Tuning a nanobody against ribosomal protein S21

The surface this nanobody covered was one face of a helix, hydrophobic along its middle with charged residues around it, together with a neighbouring patch of aromatic residues and loops. The target was 30S ribosomal protein S21 from Alphaproteobacteria. All structures and binding changes described here were computational predictions, not observations.

Target sequence: MSIVFKQDPYTIAMVMDLVKAEKKKALSMREWKHRLAGYGYAIKDTDQGMVLETLPHRVAICTLPEQLSH

Starting nanobody: EVQLVESGGGVVQPGGSLRLSCAASGFTSEFSVWYWYRQAAGIERELIASISSGGTTNYADSVKGRFTISRDNSENTMYLQMNSLRAEDTGLYYCVKRDLLRARGGYPGYYNHWGQGTLVTVSS

Here is the predicted structure of the unmutated complex.
């Protein structure tokens, strides 16, 4: 884990639940990213994995589990 | 507007059981954490149990093993099963639902909805 979000663990848990639920609804990686943008999030692909960011300023908030990659 | 309605409080003897419910009405986020708090007279409000939308639970040591929190997302309702009740469990029990808001700017926002409370009295 290379990025640590300072918010309480309950807020991070809610965000993770959203990210996972929208992946289950999505038919593709592209649709998943579009769905998250509707909630104000983006995914940045990096050599170290996927990083979740808030829009519009792309502030990194956490690293996503590798299991969420295709 | 979201409203929370608690129910299931009452008078029960030590060692007895009660099941509390908290139903949310109105449009609300499925990405949430539900909490039960309780407050006895003259004491600070105590967080006793929480459950995330993913099903992760946490309990205060004072209730662990005796209370079980659960949620039914299809009914937008949270429950607290209280077993082996003791006199010190007496108090006003509040439900809280923390909803995730759309992110704007630096980090995620949330809003806490509070119920009015349901009274639990444990006495012989």
């Amino acid at each position: 884990m290379s990025i640590v979000f300072k918010q309480d663990p309950y807020t991070i848990a809610m965000v993770m639940d959203l990210v996972k639920a929208e992946k289950k609804k999505a038919l593709s990686m592209r649709e998943w990213k579009h769905r998250l943008a509707g909630y104000g999030y983006a995914i940045k692909d990096t050599d170290q994995g996927m990083v979740l960011e808030t829009l519009p300023h792309r502030v990194a908030i956490c690293t996503l589990p590798e299991q969420l990659s295709h | 507007e979201v409203q929370l309605v608690e129910s299931g409080g009452g008078v029960v003897q030590p060692g007895g059981s009660l099941r509390l419910s908290c139903a949310a009405s109105g449009f609300t986020s499925e990405f949430s954490v539900w909490y039960w708090y309780r407050q006895a007279a003259g004491i600070e409000r105590e967080l006793i149990a929480s459950i995330s939308s993913g099903g992760t639970t946490n309990y205060a040591d004072s209730v662990k093993g005796r209370f079980t929190i659960s949620r039914d997302n299809s009914e937008n309702t949270m429950y607290l099963q209280m077993n082996s009740l003791r006199a010190e469990d007496t108090g006003l029990y509040y439900c809280v639902k923390r909803d995730l808001l759309r992110a704007r700017g630096g980090y995620p926002g949330y809003y806490n909805h509070w119920g009015q409370g349901t009274l639990v009295t444990v006495s012989s």

Residues were numbered sequentially along each chain, not by an antibody scheme. Each candidate was made from the best design so far, the template, and took its place only if predicted to bind better.

The first candidate changed serine 32 to isoleucine in CDR1, where the serine only grazed target Met14. The takeaway was that predicted binding deteriorated. No reliable pose emerged; a beta-branched side chain may have suited this loop poorly.

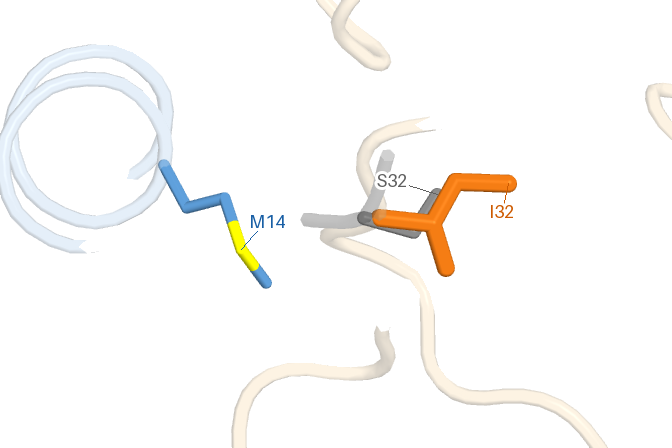
Serine 32 to isoleucine beside target Met14, with the old side chain gray, the new one orange and target residues blue. Throughout, dashed lines are the polar contacts of just the one model drawn; some don't hold up in repeat predictions, and the text doesn't count them.

Next came serine 53 to isoleucine with leucine 100 to serine. Ser53 had hydrogen-bonded to target Asp17, while Leu100 lay against target Met14, Val15 and Leu18. The pair rendered the binder less sticky in the model. Its placement became uncertain, and either lost hydrogen bonding or lost hydrophobic packing could have been responsible.

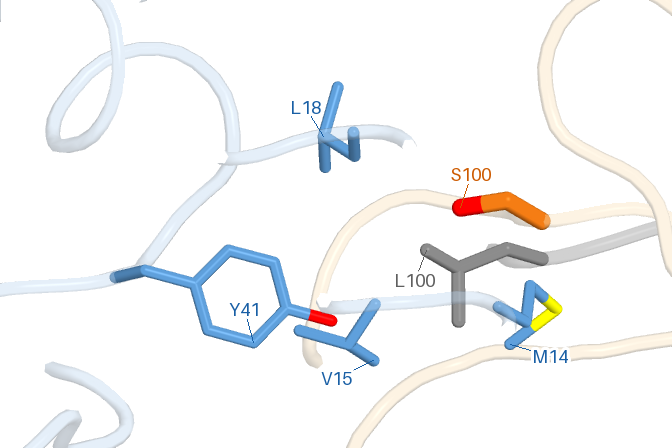
Leucine 100 to serine, with target Met14, Val15, Leu18 and Tyr41.

Aspartate 99 to methionine replaced a CDR3 residue that just brushed target Met14. As a result, predicted affinity increased, and this became the template. Methionine made little contact either, but the pose shifted. Binder Glu30 gained a salt bridge to target Lys25, and binder Ser52 met target Ala13 and hydrogen-bonded to Asp17, while CDR3 gave up some contacts with target Thr54 and Phe5. The benefit was probably indirect.

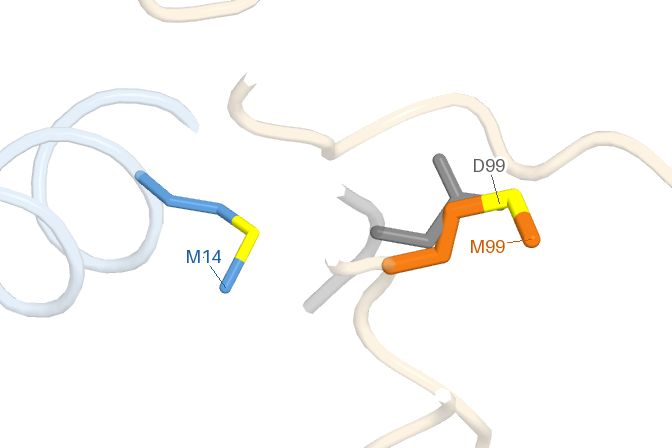
Aspartate 99 to methionine, beside target Met14.

Glycine 54 to arginine altered a CDR2 residue whose backbone hydrogen-bonded to target Asp17. Here, computed binding deteriorated sharply. There was no dependable pose, suggesting that this turn needed glycine's small size or backbone freedom.

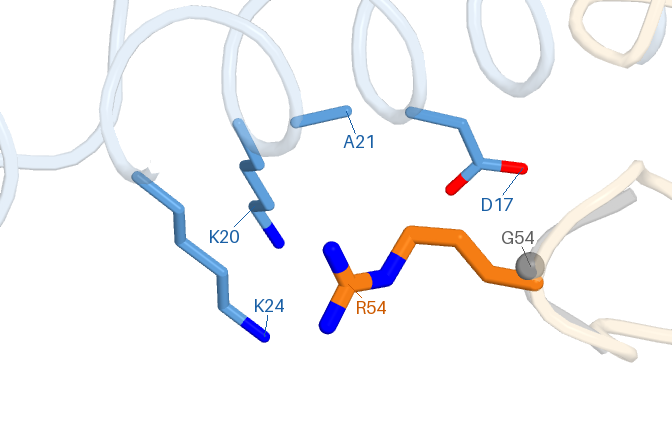
Glycine 54 to arginine, with target Asp17, Lys20, Ala21 and Lys24.

Serine 52 to histidine replaced the side chain now touching target Ala13 and bonding to Asp17. It left the modelled binder far less sticky. No convincing complex formed, perhaps because a rigid ring fitted badly so close to the helix.

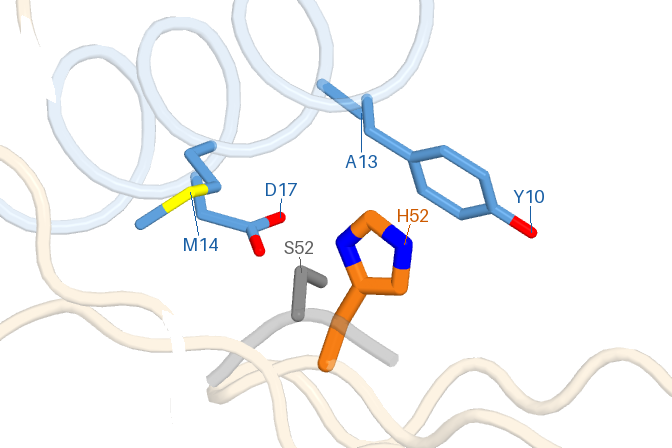
Serine 52 to histidine, with target Tyr10, Ala13, Met14 and Asp17.

Tyrosine 107 to glutamine removed a CDR3 ring that rested on target Pro56 and His57 and hydrogen-bonded to the latter. Predicted affinity held, so the template kept tyrosine. Glutamine only skimmed target Tyr39, Gly40, Leu55 and Pro56, implying that the ring's contacts were dispensable.

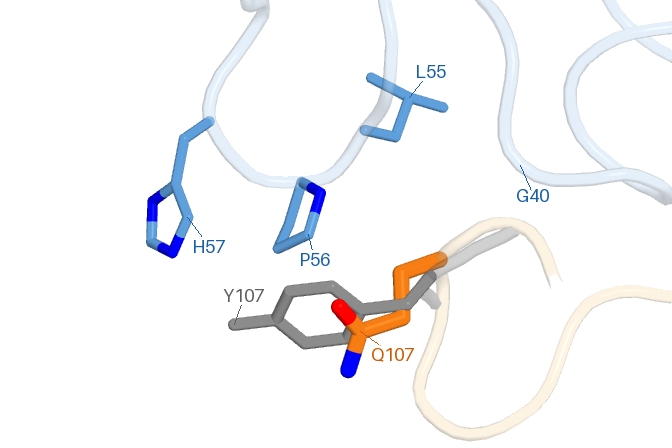
Tyrosine 107 to glutamine, with target Gly40, Leu55, Pro56 and His57.

Tyrosine 107 to leucine put a pure hydrocarbon at that same site by target Pro56 and His57. The upshot was weaker predicted binding. The pose was unresolved, but this position may have preferred a side chain with some polar character.

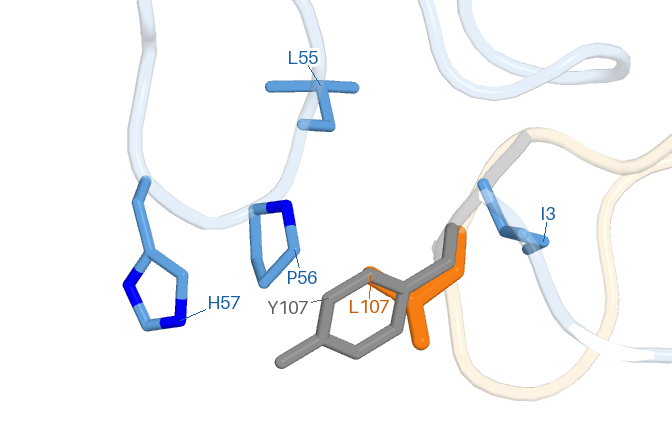
Tyrosine 107 to leucine, with target Ile3, Leu55, Pro56 and His57.

Serine 32 to tyrosine returned to the position grazing target Met14. This made the binder stickier in the model and was carried forward. Tyrosine hardly touched Met14 either, so the contacts did not explain the gain.

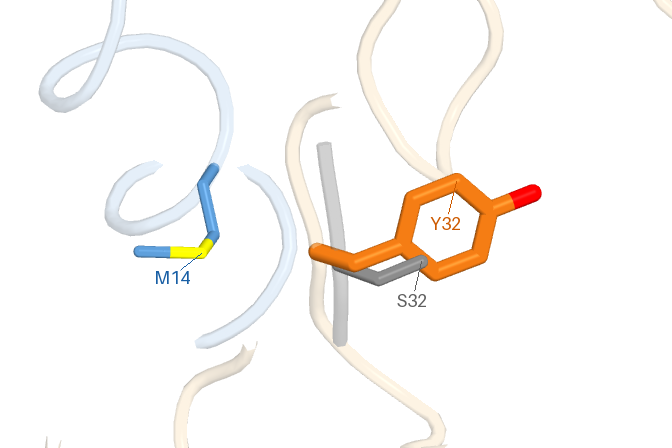
Serine 32 to tyrosine, beside target Met14.

Glycine 54 to arginine then appeared alongside proline 108 to methionine. The glycine backbone had bonded to target Asp17, and the proline had nestled against target Gly40, Tyr41 and Thr54. With both replacements, predicted affinity fell steeply. No trustworthy pose remained. Arginine had done similar damage alone, so the methionine's share was unknown.

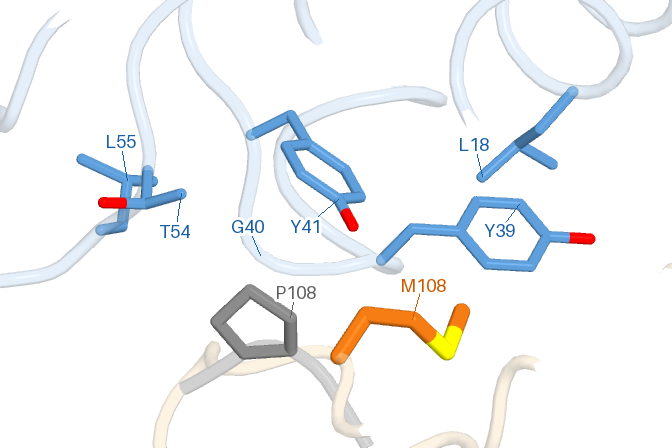
Proline 108 to methionine, with target residues including Tyr39, Gly40, Tyr41 and Thr54.

Leucine 101 to glutamate put a charge where leucine had lightly touched target Tyr39. Computed binding held steady, and the template stayed. Glutamate was equally peripheral, which probably explained the tolerance, although binder Leu100 lost its contact with target Tyr39.

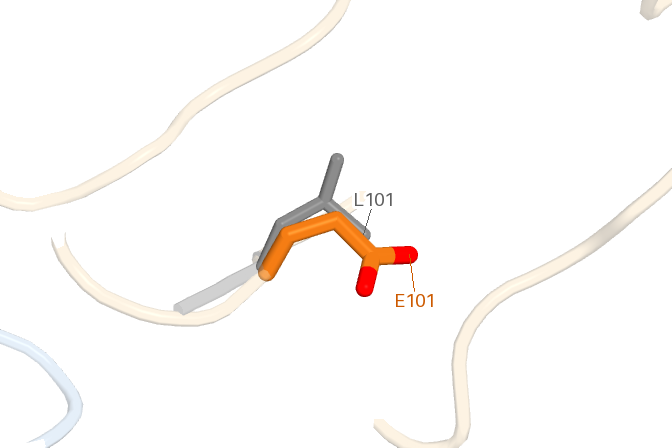
Leucine 101 to glutamate, with no target residue near enough to draw.

Glutamate 30 to aspartate shortened a side chain that formed a salt bridge with target Lys25 while lying near the like-charged Glu22. That rendered the binder less sticky, by prediction. Aspartate kept no consistent target contact, presumably because the same charge on a shorter arm could not reach the lysine.

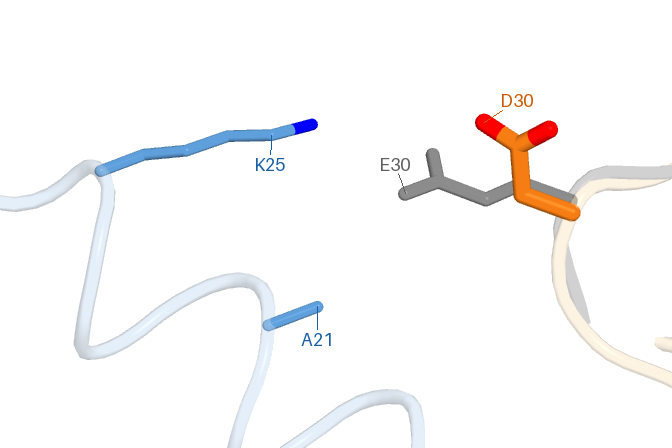
Glutamate 30 to aspartate, with target Ala21 and Lys25.

Tyrosine 32 to phenylalanine took the hydroxyl off a ring in marginal contact with target Met14. Expected affinity held, and tyrosine remained. The contact was still marginal, and the earlier gain seemed to owe more to the ring than to its hydroxyl.

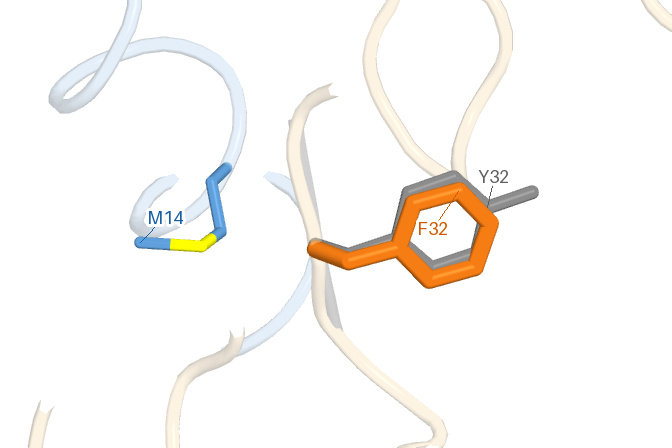
Tyrosine 32 to phenylalanine, beside target Met14.

Leucine 101 to tryptophan came with proline 108 to leucine. The old leucine had brushed target Tyr39, and the proline had sat against target Gly40, Tyr41 and Thr54. The verdict was a large loss of predicted binding. The binder could not be placed with confidence. Added bulk or the loss of proline's rigidity may have disrupted CDR3, but neither replacement was isolated.

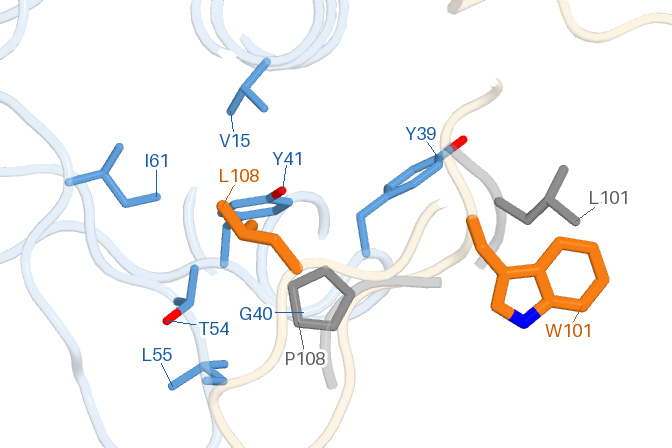
Proline 108 to leucine and leucine 101 to tryptophan, laid onto the earlier pose, with target residues including Tyr39, Gly40, Tyr41 and Thr54.

Phenylalanine 31 to leucine was paired with tyrosine 110 to aspartate. Phe31 had covered target Asp17, Leu18, Ala21 and Tyr39; Tyr110 had contacted target Thr11 and Met14 and hydrogen-bonded to Tyr41. Together they made the modelled binder much less sticky. No clear pose survived, plausibly because two rings were gone and a charge had arrived near hydrophobic surface.

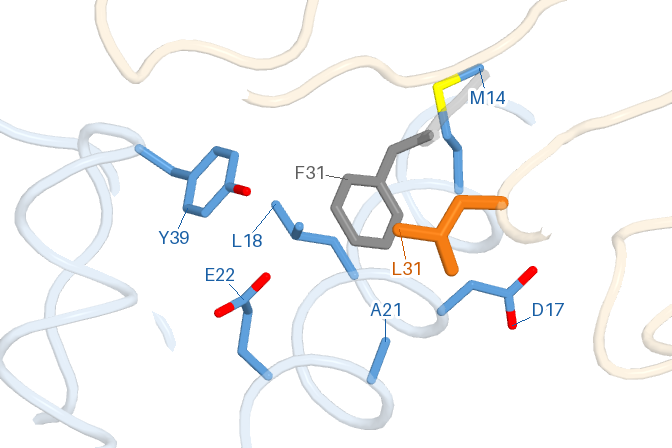
Phenylalanine 31 to leucine, with target residues including Asp17, Leu18, Ala21 and Tyr39.

Tyrosine 35 to phenylalanine changed a residue that scarcely reached target Asp8. As a result, computed affinity rose, giving a new template. Phenylalanine settled against target Tyr10, and binder Leu101 and Arg104 picked up target Met1, while some contacts with target Ala13 and Tyr41 disappeared. Shedding the hydroxyl may have let the ring pack better against Tyr10.

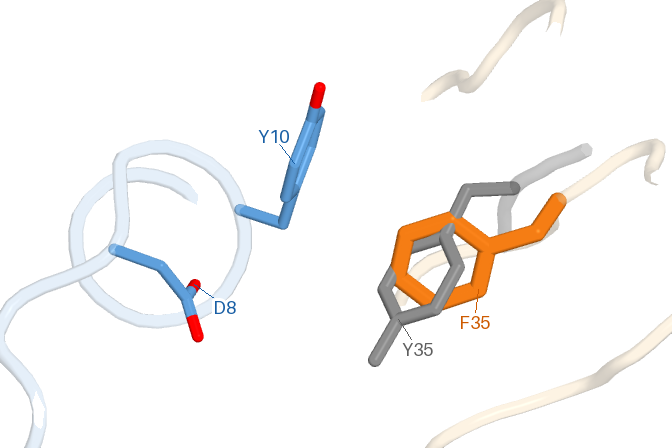
Tyrosine 35 to phenylalanine, with target Asp8 and Tyr10.

Serine 52 to leucine arrived with tyrosine 111 to threonine. The serine had hydrogen-bonded to target Asp17, and the tyrosine had grazed target Met1. The takeaway was improved predicted binding, and both were kept. Leu52 lay across target Ala13 and Met14, while Thr111 had no stable target contact. Binder Val33, Asn58 and Leu101 lost their packing against target Met14, Tyr10 and Met1, respectively. Hydrophobic contact from a leucine, more adaptable than histidine, may have outweighed the lost bond, though the credit could not be assigned.

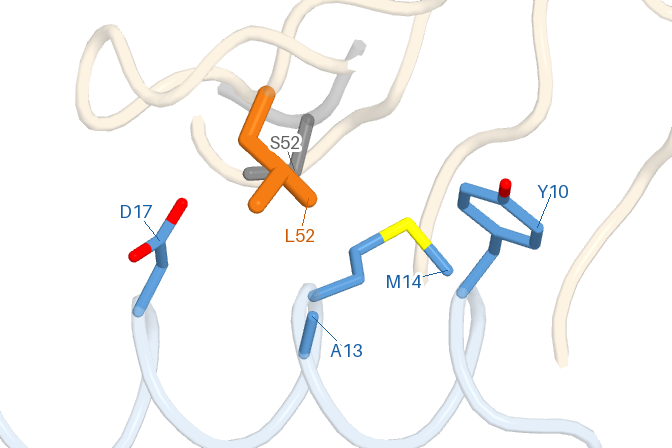
Serine 52 to leucine, with target Tyr10, Ala13, Met14 and Asp17.

Phenylalanine 35 to isoleucine and leucine 52 to isoleucine altered the residues covering target Tyr10 and target Ala13 and Met14, respectively. They left the binder less sticky in the model. Ile35 hardly reached Tyr10, and Ile52 touched Ala13 and Asp17, leaving target Met14 to binder Val33. Either the missing ring or the altered branching could have worsened the fit.

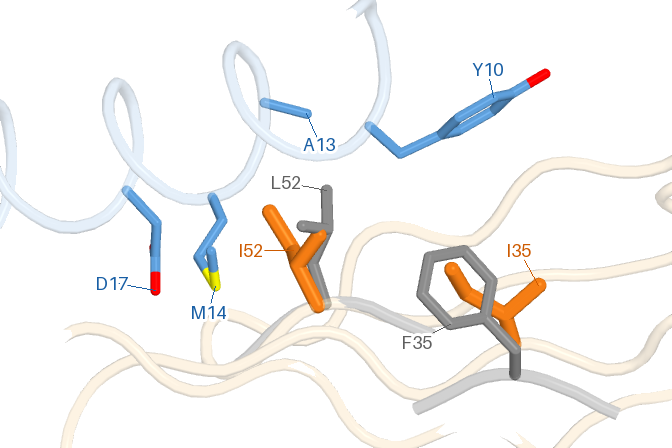
Leucine 52 to isoleucine and phenylalanine 35 to isoleucine, with target Tyr10, Ala13, Met14 and Asp17.

Arginine 102 to proline replaced a residue leaning on target Tyr39. Predicted affinity decreased as a result. Proline kept that contact, but the pose moved, and the backbone hydrogen bond from binder Ala103 switched from target Gly38 to Tyr39. Binder Val33 gained target Tyr10 and Met14, while binder Phe31 lost Tyr39 and binder Ser50 lost Tyr10. Proline's constrained backbone probably reshaped the loop.

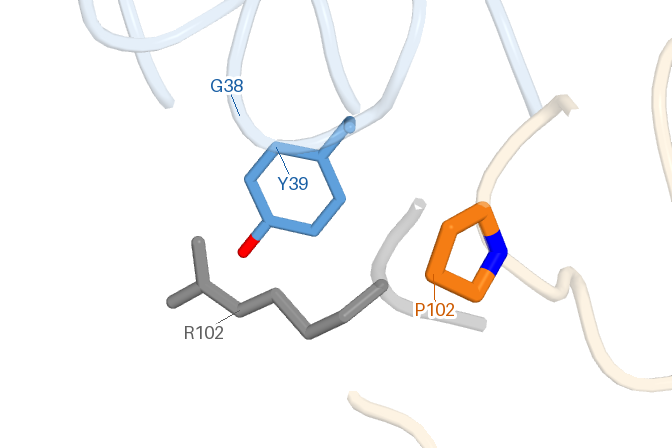
Arginine 102 to proline, with target Gly38 and Tyr39.

Tyrosine 107 to tryptophan enlarged the ring that lay on target Pro56 and His57 and bonded to the histidine. Modelled binding held steady, leaving the template unchanged. Tryptophan kept the packing without the hydrogen bond, again suggesting that the bond mattered little.

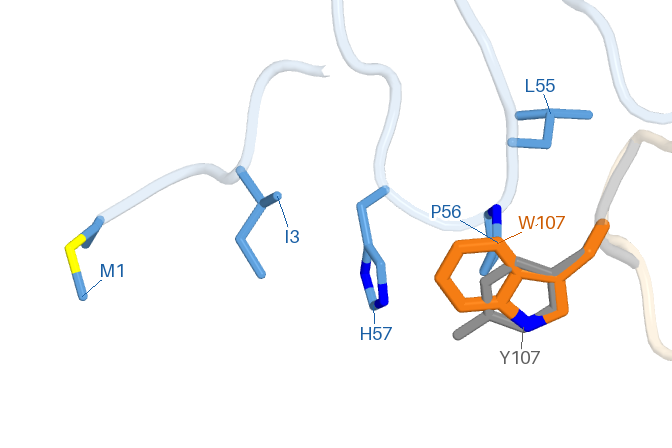
Tyrosine 107 to tryptophan, with target residues including Leu55, Pro56 and His57.

The best design carried serine 32 to tyrosine, tyrosine 35 to phenylalanine, serine 52 to leucine, aspartate 99 to methionine and tyrosine 111 to threonine. It was predicted to bind far better than the start, with a confidently modelled interface.

Final nanobody: EVQLVESGGGVVQPGGSLRLSCAASGFTSEFYVWFWYRQAAGIERELIASILSGGTTNYADSVKGRFTISRDNSENTMYLQMNSLRAEDTGLYYCVKRMLLRARGGYPGYTNHWGQGTLVTVSS

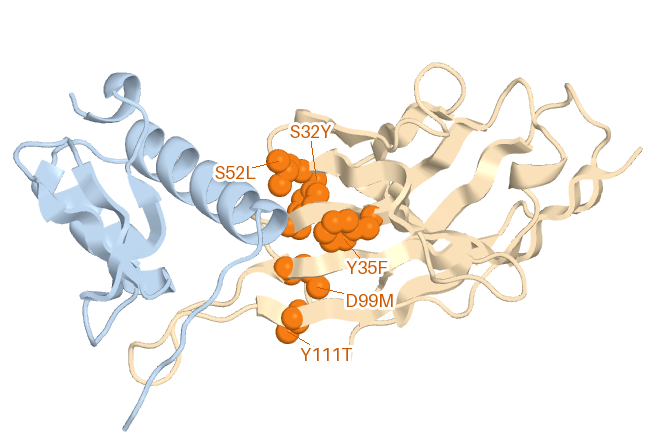
The whole final complex, target pale blue and binder pale orange, with side chains that differ from the start as orange spheres.

Overall, the predictions favored hydrophobic cover along the target helix: binder Phe35 on target Tyr10, Leu52 on Ala13 and Met14, Leu100 on Met14, Val15 and Leu18, and Phe31 around Leu18 and Ala21. Polar anchors surrounded that cover, with binder Arg98 paired to target Asp8, Ser53 and Gly54 bonded to Asp17, and a full-length glutamate at 30 reaching Lys25. Binder Arg102, Ala103 and Pro108 held the patch around target Tyr39.

Away from close contact, the predictions favored an aromatic ring at binder position 32 and methionine over aspartate at 99, and tolerated glutamate at 101 and glutamine or tryptophan at 107. They argued most strongly against arginine at 54 and histidine at 52, and also against aspartate at 30, isoleucine at 32, proline at 102 and leucine at 107. Replacing binder Phe31, Ser53, Leu100, Pro108 or Tyr110, or putting isoleucine at 35 or 52, looked risky too, though that evidence came only from paired replacements.